Designing a minibinder against a HicA family toxin

The surface this binder covers is made of beta strands, with loops and a stretch of helix alongside. It mixes small hydrophobic side chains with charged ones, and it belongs to a HicA family addiction module toxin from the Terrabacteria group. The binder is a helical protein of 74 residues that meets it through helices 3 and 4.

The target sequence is: MGDAGGFPSMKATKLRGILKKELGYKVVPKRGKGSHTVYESEEYGRLVWGFHNKRNLAPREVRNVLVRQVGLTIEQAKEVLNVD

The starting binder is: SSEAELRAEVAALLALHRRDPAAFFAELIRVARELGEEQREEFFDLLFEELIPDDPALVRQVADIYVDLVRENQ

Co-folded model of the target and the binder:
């Protein structure tokens, strides 16, 4: 668990769904190949997504997306994930 | 090789950021514009790989530049 402090693990597709549906992220179209995808939200700005669809994300990975990239506080992130 | 050259360029840019952040952004834009489309995508992939664990605010700024460049070429 590390220092993830009550964050859940989850499938990459679940977290991406939360980003799209709860936080308004949409894919930024690109023309070339690349392993990273940029998402943007009018409210939260841009993030870089590099997880394979079949990944099960560790709690630290979930926290880092929501807190470090999106910029939510820890409490805001836990509210989005519907956890204590 | 092409990948080795791109990695060296990324390393040089990150060193530049540590000493002169404004120069970093100017040089990043210059380098990115000189690359062909396929090399540019690899260049940003390498740059994001280095930045994501350490400096998420910089990731967001670099992503803004990347998006501007992608949209400029549409």
């Amino acid at each position: 668990m590390g220092d993830a402090g009550g964050f859940p693990s989850m499938k990459a597709t679940k977290l991406r769904g939360i980003l799209k549906k709860e936080l308004g992220y949409k894919v930024v179209p690109k023309r070339g190949k690349g392993s990273h995808t940029v998402y943007e939200s009018e409210e939260y700005g841009r993030l870089v997504w590099g997880f394979h669809n079949k990944r099960n994300l560790a709690p630290r990975e979930v926290r880092n997306v929501l807190v470090r990239q999106v910029g939510l506080t820890i409490e805001q992130a836990k509210e989005v994930l519907n956890v204590d | 090789s092409s990948e080795a050259e791109l990695r060296a360029e990324v390393a040089a840019l990150l060193a530049l950021h540590r000493r002169d952040p404004a120069a970093f952004f100017a040089e990043l834009i210059r380098v990115a514009r000189e690359l062909g489309e396929e090399q540019r995508e690899e260049f940003f992939d390498l740059l994001f790989e280095e930045l994501i664990p350490d400096d998420p605010a910089l990731v967001r700024q670099v992503a803004d530049i990347y998006v501007d460049l992608v949209r400029e070429n549409q």

All structures and binding effects described here are computed predictions, not laboratory measurements. Each round makes one or more mutations in the template, meaning the best design so far, and is judged against it.

We begin with D64->S + V70->R. Modelled in complex with the target, this variant is seemingly a weaker binder. Both positions lie on helix 4, where D64 forms a salt bridge with target R46 and V70 grazes target P29. The variant has no reliable placement, so its new contacts are unknown. Losing the charge pair is a plausible cost, but the added arginine may share the blame.

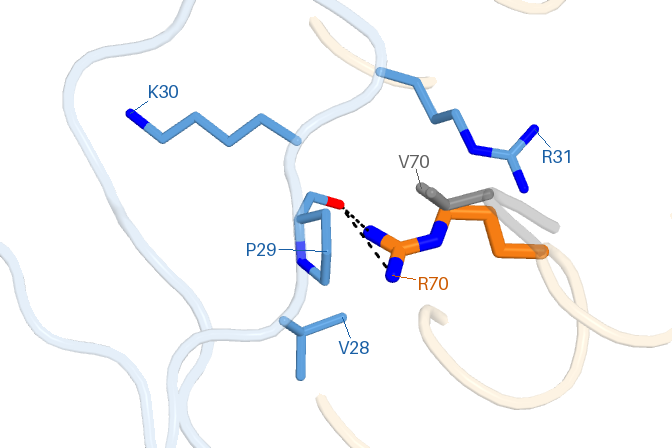
V70->R is shown with target V28, P29, K30 and R31, the old side chain in gray, the new one in orange and the target residues in blue. Throughout, dashed lines are the polar contacts of just the one model drawn; the text goes by what most predictions agree on, which may be fewer bonds.

Next, E41->D + F48->P is set against the template, and its predicted binding is far inferior. On helix 3, E41 rests against target G32 and F48 against target H36 and V48. The variant cannot be placed with confidence. Proline removes the aromatic ring and lacks the backbone NH that a helix needs, so it is the likelier culprit, although the shorter acid is not tested alone.

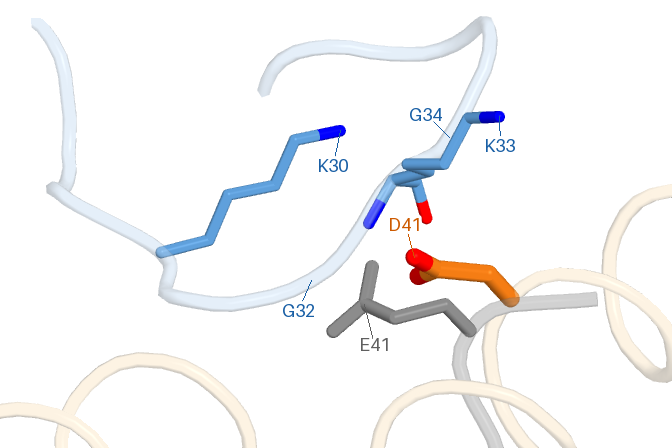
E41->D is overlaid on the template's pose, with target K30, G32, K33 and G34.

For A63->S, the computed verdict is detrimental. This helix 4 alanine lightly touches target V38, R46 and V48, and serine keeps only the touches on R46 and V48. Binder Y66 gains packing against target K30, and binder V67 against target V38, without making up the difference. A hydroxyl is probably poorly suited to a spot beside hydrophobic valines.

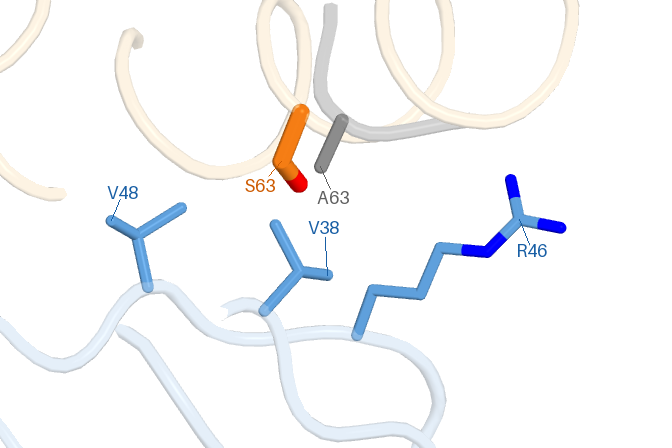
A63->S is shown with target V38, R46 and V48.

Relative to the template, V67->M is predicted to strongly disfavor complex formation. The valine, on helix 4, sits against target V28 and R46, whereas the methionine variant has no dependable bound arrangement. Both side chains are hydrophobic, which suggests that shape matters: a compact, branched group may fit where a long, flexible one does not.

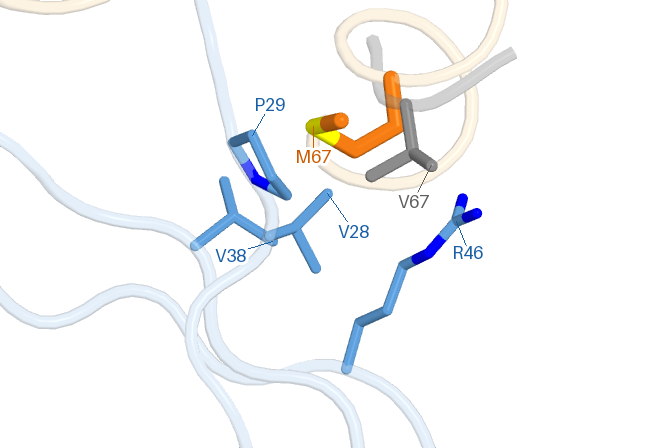
V67->M is shown with target V28, P29, V38 and R46.

The D64->R + Q74->Y variant, modelled with the target, appears to bind more weakly. Binder R64 packs against target R46, but a salt bridge has become a meeting of positive charges, which probably explains the loss. Binder position 74, in the terminal loop, has no lasting contact before or after. New packing of binder R60 on target Q69 and binder A63 on target R46 does not compensate.

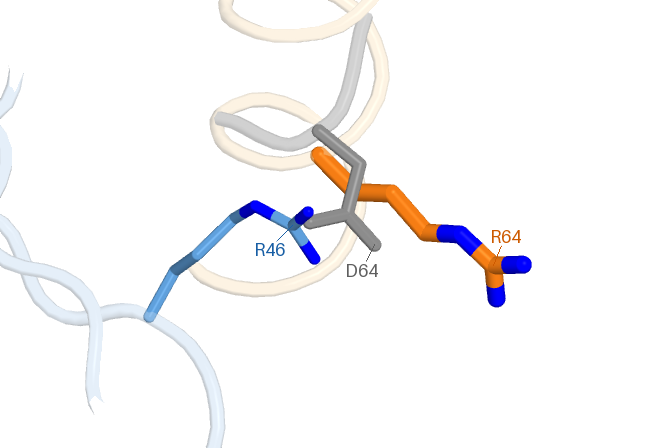
D64->R is shown with target R46.

When I52->W + V67->Y is compared with the template, its computed binding is much poorer. I52 on helix 3 lies against target V48, and V67 on helix 4 against target V28 and R46. No trustworthy complex emerges with the aromatic replacements. The large rings may crowd the target's surface, though we cannot divide the damage between them.

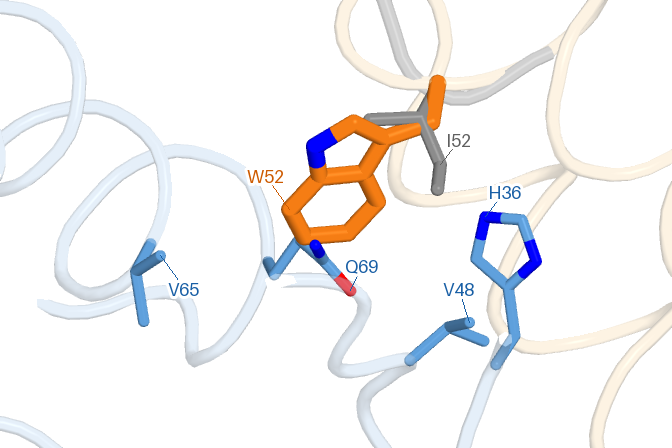
I52->W is overlaid on the template's pose, with target H36, V48, V65 and Q69.

The next round tries E37->Q + I52->L, and the predicted verdict is beneficial. Both are on helix 3. E37 only brushes target R31, whereas Q37 packs against it and hydrogen bonds to its backbone. L52 trades isoleucine's packing on target V48 for light touches on target H36, V48, G50 and Q69. Binder E41 also gains packing on target R31, and binder F48 on target V38. An amide can donate a hydrogen bond where a carboxylate cannot, which may help, but neither mutation is isolated. The pair enters the template.

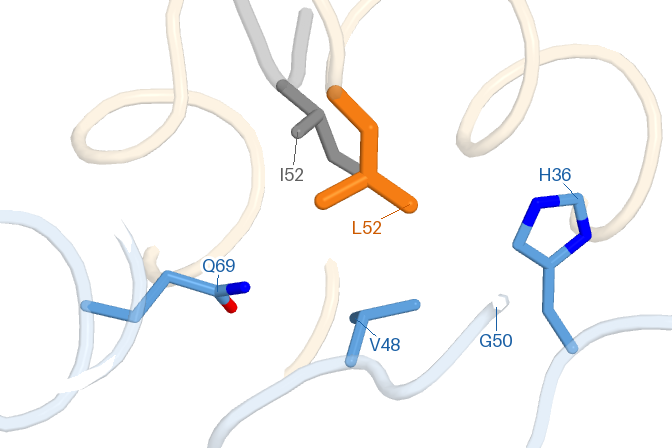
I52->L is shown with target H36, V48, G50 and Q69.

Against this new template, E38->W + R71->D is expected to disfavor complex formation severely. E38 on helix 3 has no stable target contact, while R71 on helix 4 forms a salt bridge with target E40, despite lying near the positive target R46. The variant's placement is uncertain. Aspartate would presumably repel target E40, and the tryptophan may carry a cost of its own.

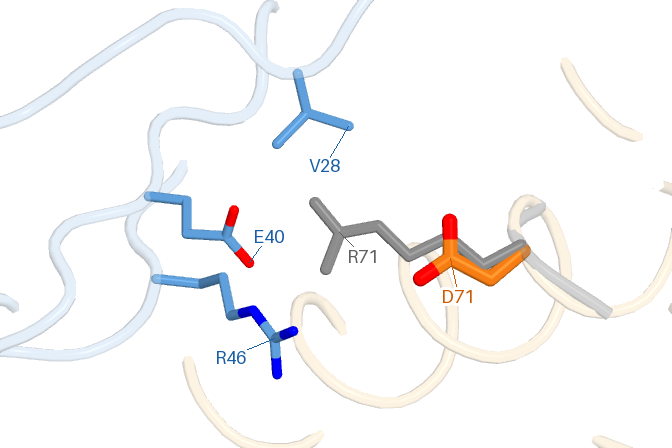
R71->D is overlaid on the template's pose, with target V28, E40 and R46.

Modelled in the complex, D64->I is seemingly a far weaker binder. Isoleucine cannot reproduce the aspartate's salt bridge with target R46, and no reliable pose is found. This mutation stands alone, so the loss belongs to binder position 64. Together with the earlier serine and arginine variants, it suggests that the negative charge is what counts there.

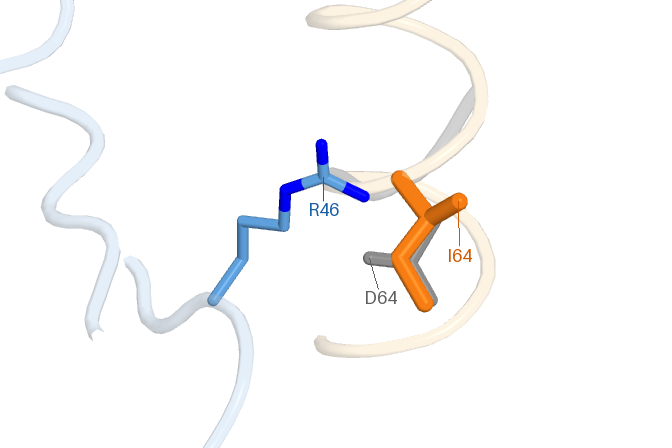
D64->I is overlaid on the template's pose, with target R46.

V67->E + R71->M is set against the template, and its predicted binding proves far inferior. The variant has no convincing placement, so we reason from the old contacts. Glutamate puts a charge where binder V67 meets target V28 and R46, and methionine cannot keep binder R71's salt bridge with target E40. Any attraction between the new acid and target R46 is apparently not enough.

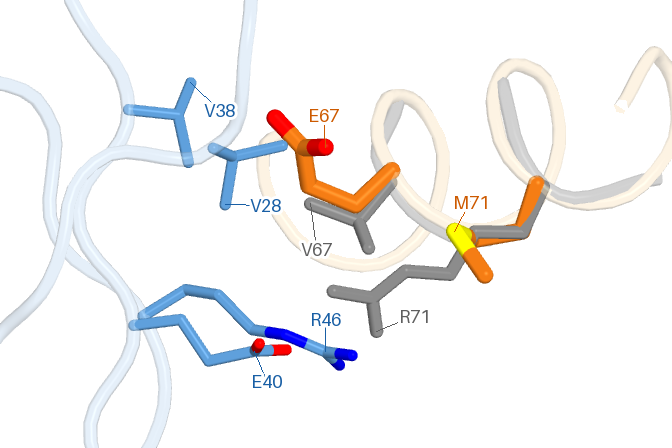
V67->E + R71->M is overlaid on the template's pose, with target V28, V38, E40 and R46.

For V59->A, the computed effect is beneficial. The helix 4 valine packs against target V48, which alanine scarcely reaches. In exchange, binder R60 gains packing on target Q69, and binder A63 on target V38. A smaller side chain may let the helix settle more comfortably, so that giving up contact here helps its neighbours. A59 joins the template.

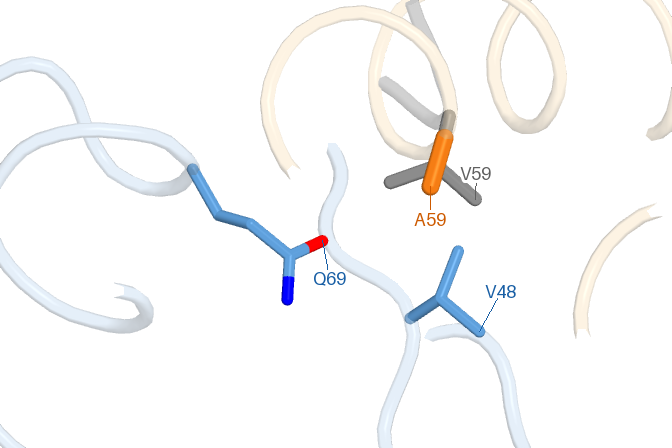
V59->A is shown with target V48 and Q69.

Relative to that template, D68->Y + R71->Y is predicted to greatly disfavor the complex. On helix 4, D68 is in marginal contact with target R46, and Y68 finds no steady partner. Y71 packs against target V28 but gives up the salt bridge with target E40. Aromatic packing seems a poor substitute for matched charges here, even though the like-charge approach to target R46 disappears. Either mutation could contribute.

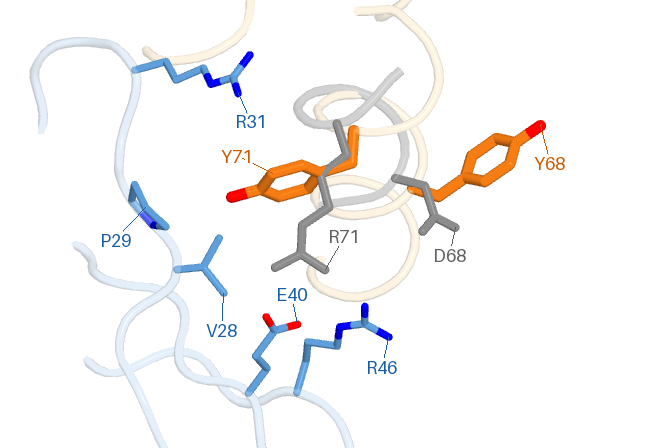
D68->Y + R71->Y is shown with target V28, P29, R31, E40 and R46.

The E49->K + V67->A variant, as modelled, looks like a weaker binder. Position 49 on helix 3 just grazes target H36 with either charge. At binder position 67, alanine keeps the packing on target R46 but loses target V28. Alanine may be too small to span both, although the charge reversal cannot be ruled out as a cause.

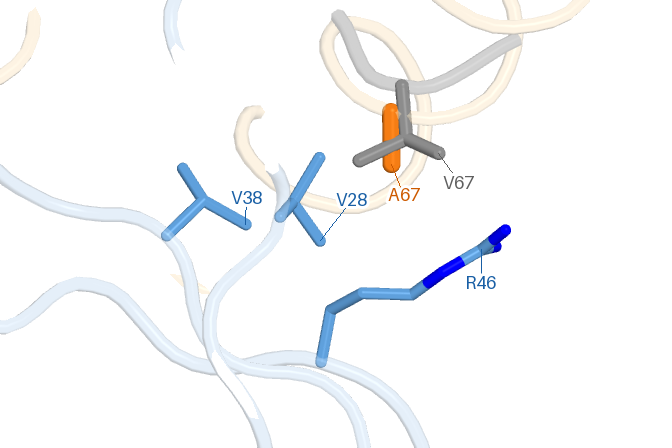
V67->A is shown with target V28, V38 and R46.

Set against the template, E42->T + V70->E has superior predicted binding. Position 42 on helix 3 makes no persistent target contact in either form. On helix 4, V70 only skims target R31, whereas E70 forms a salt bridge with it, while binder Q74 loses its packing on that arginine. The new charge pair is the likelier source of the gain, though it is not tested separately. Both mutations are carried forward.

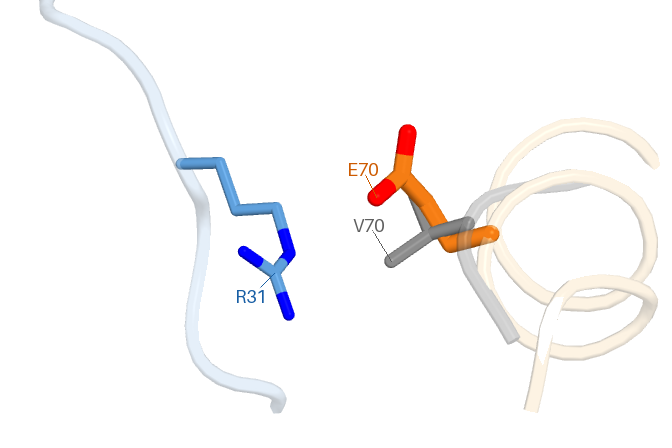
V70->E is shown with target R31.

For P53->D, the predicted verdict is inconsequential. This proline, in the binder loop between helices 3 and 4, makes glancing contact with target N64. Aspartate instead lies near target E61, a like charge. We might expect a penalty, but perhaps a loop can accommodate the repulsion. The template keeps its proline.

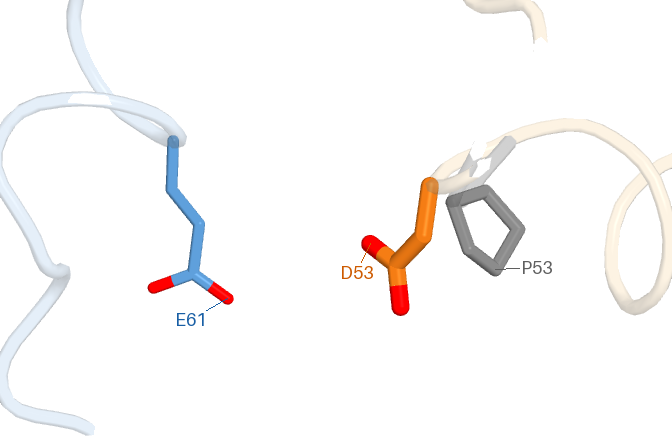
P53->D is shown with target E61.

Relative to the template, Q37->D is computed to leave complex formation essentially unaffected. Both side chains pack against target R31, and aspartate replaces glutamine's hydrogen bond to that residue's backbone with a salt bridge. The exchange seems about even, and Q37 stays. The original glutamate hardly engages this arginine, so geometry probably matters as well as charge.

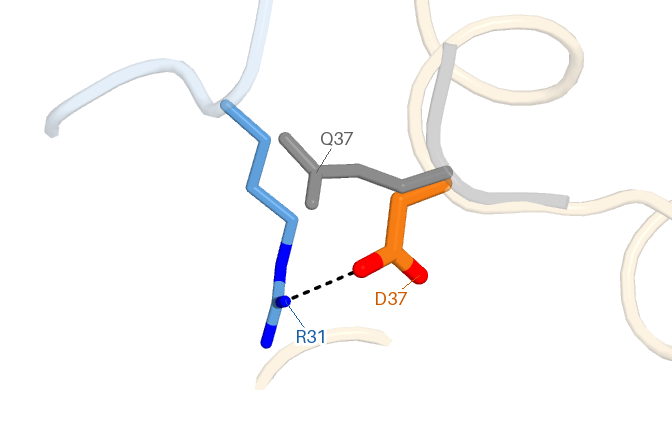
Q37->D is shown with target R31.

The best design overall carries E37->Q + E42->T + I52->L + V59->A + V70->E. It is predicted to bind far better than the starting design, and its interface is modelled with confidence.

Its sequence is: SSEAELRAEVAALLALHRRDPAAFFAELIRVARELGQEQRETFFDLLFEELLPDDPALARQVADIYVDLERENQ

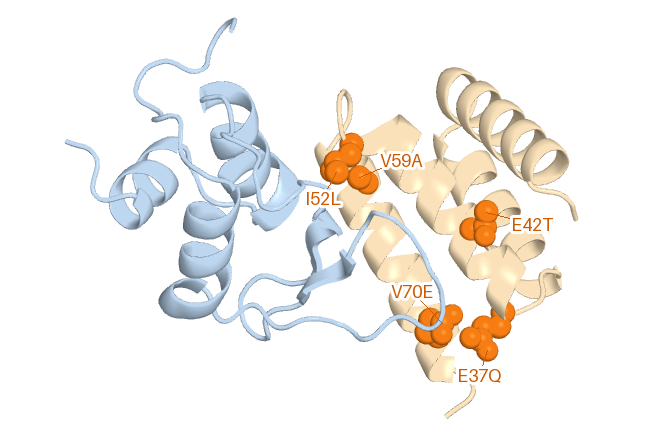
The whole final complex is shown with the target in pale blue, the binder in pale orange and the side chains that differ from the start as orange spheres.

What does this target want from a binder? The predictions favor matched charges along helix 4. Binder D64 pairs with target R46, joined by binder D68 in the final model, while binder E70 pairs with target R31 and binder R71 with target E40. The evidence is most direct for D64, and every variant that replaces R71 also fares far worse, though always with a second mutation.

On helix 3, they favor glutamine or aspartate at position 37, facing target R31. Binder E41 packs on target R31 and G32, and binder D45 hydrogen bonds to target S35 and H36. At the start of helix 4, P56 rests on target N64, R68 and Q69, and binder R60 hydrogen bonds to the backbone of target Y44 and Q69. D45, P56 and R60 are never mutated, so their value is inferred from contacts alone.

Over the target's valines, the predictions favor hydrophobic side chains of the right size: F48 and L52 on helix 3, and the small A59 and A63, the untested Y66 and the compact V67 on helix 4. They argue against a hydroxyl at binder position 63, loss of the acid at 64 and methionine at 67. On the weaker evidence of paired mutations, they also discourage proline at 48, tryptophan at 52 and the other replacements tried for V67.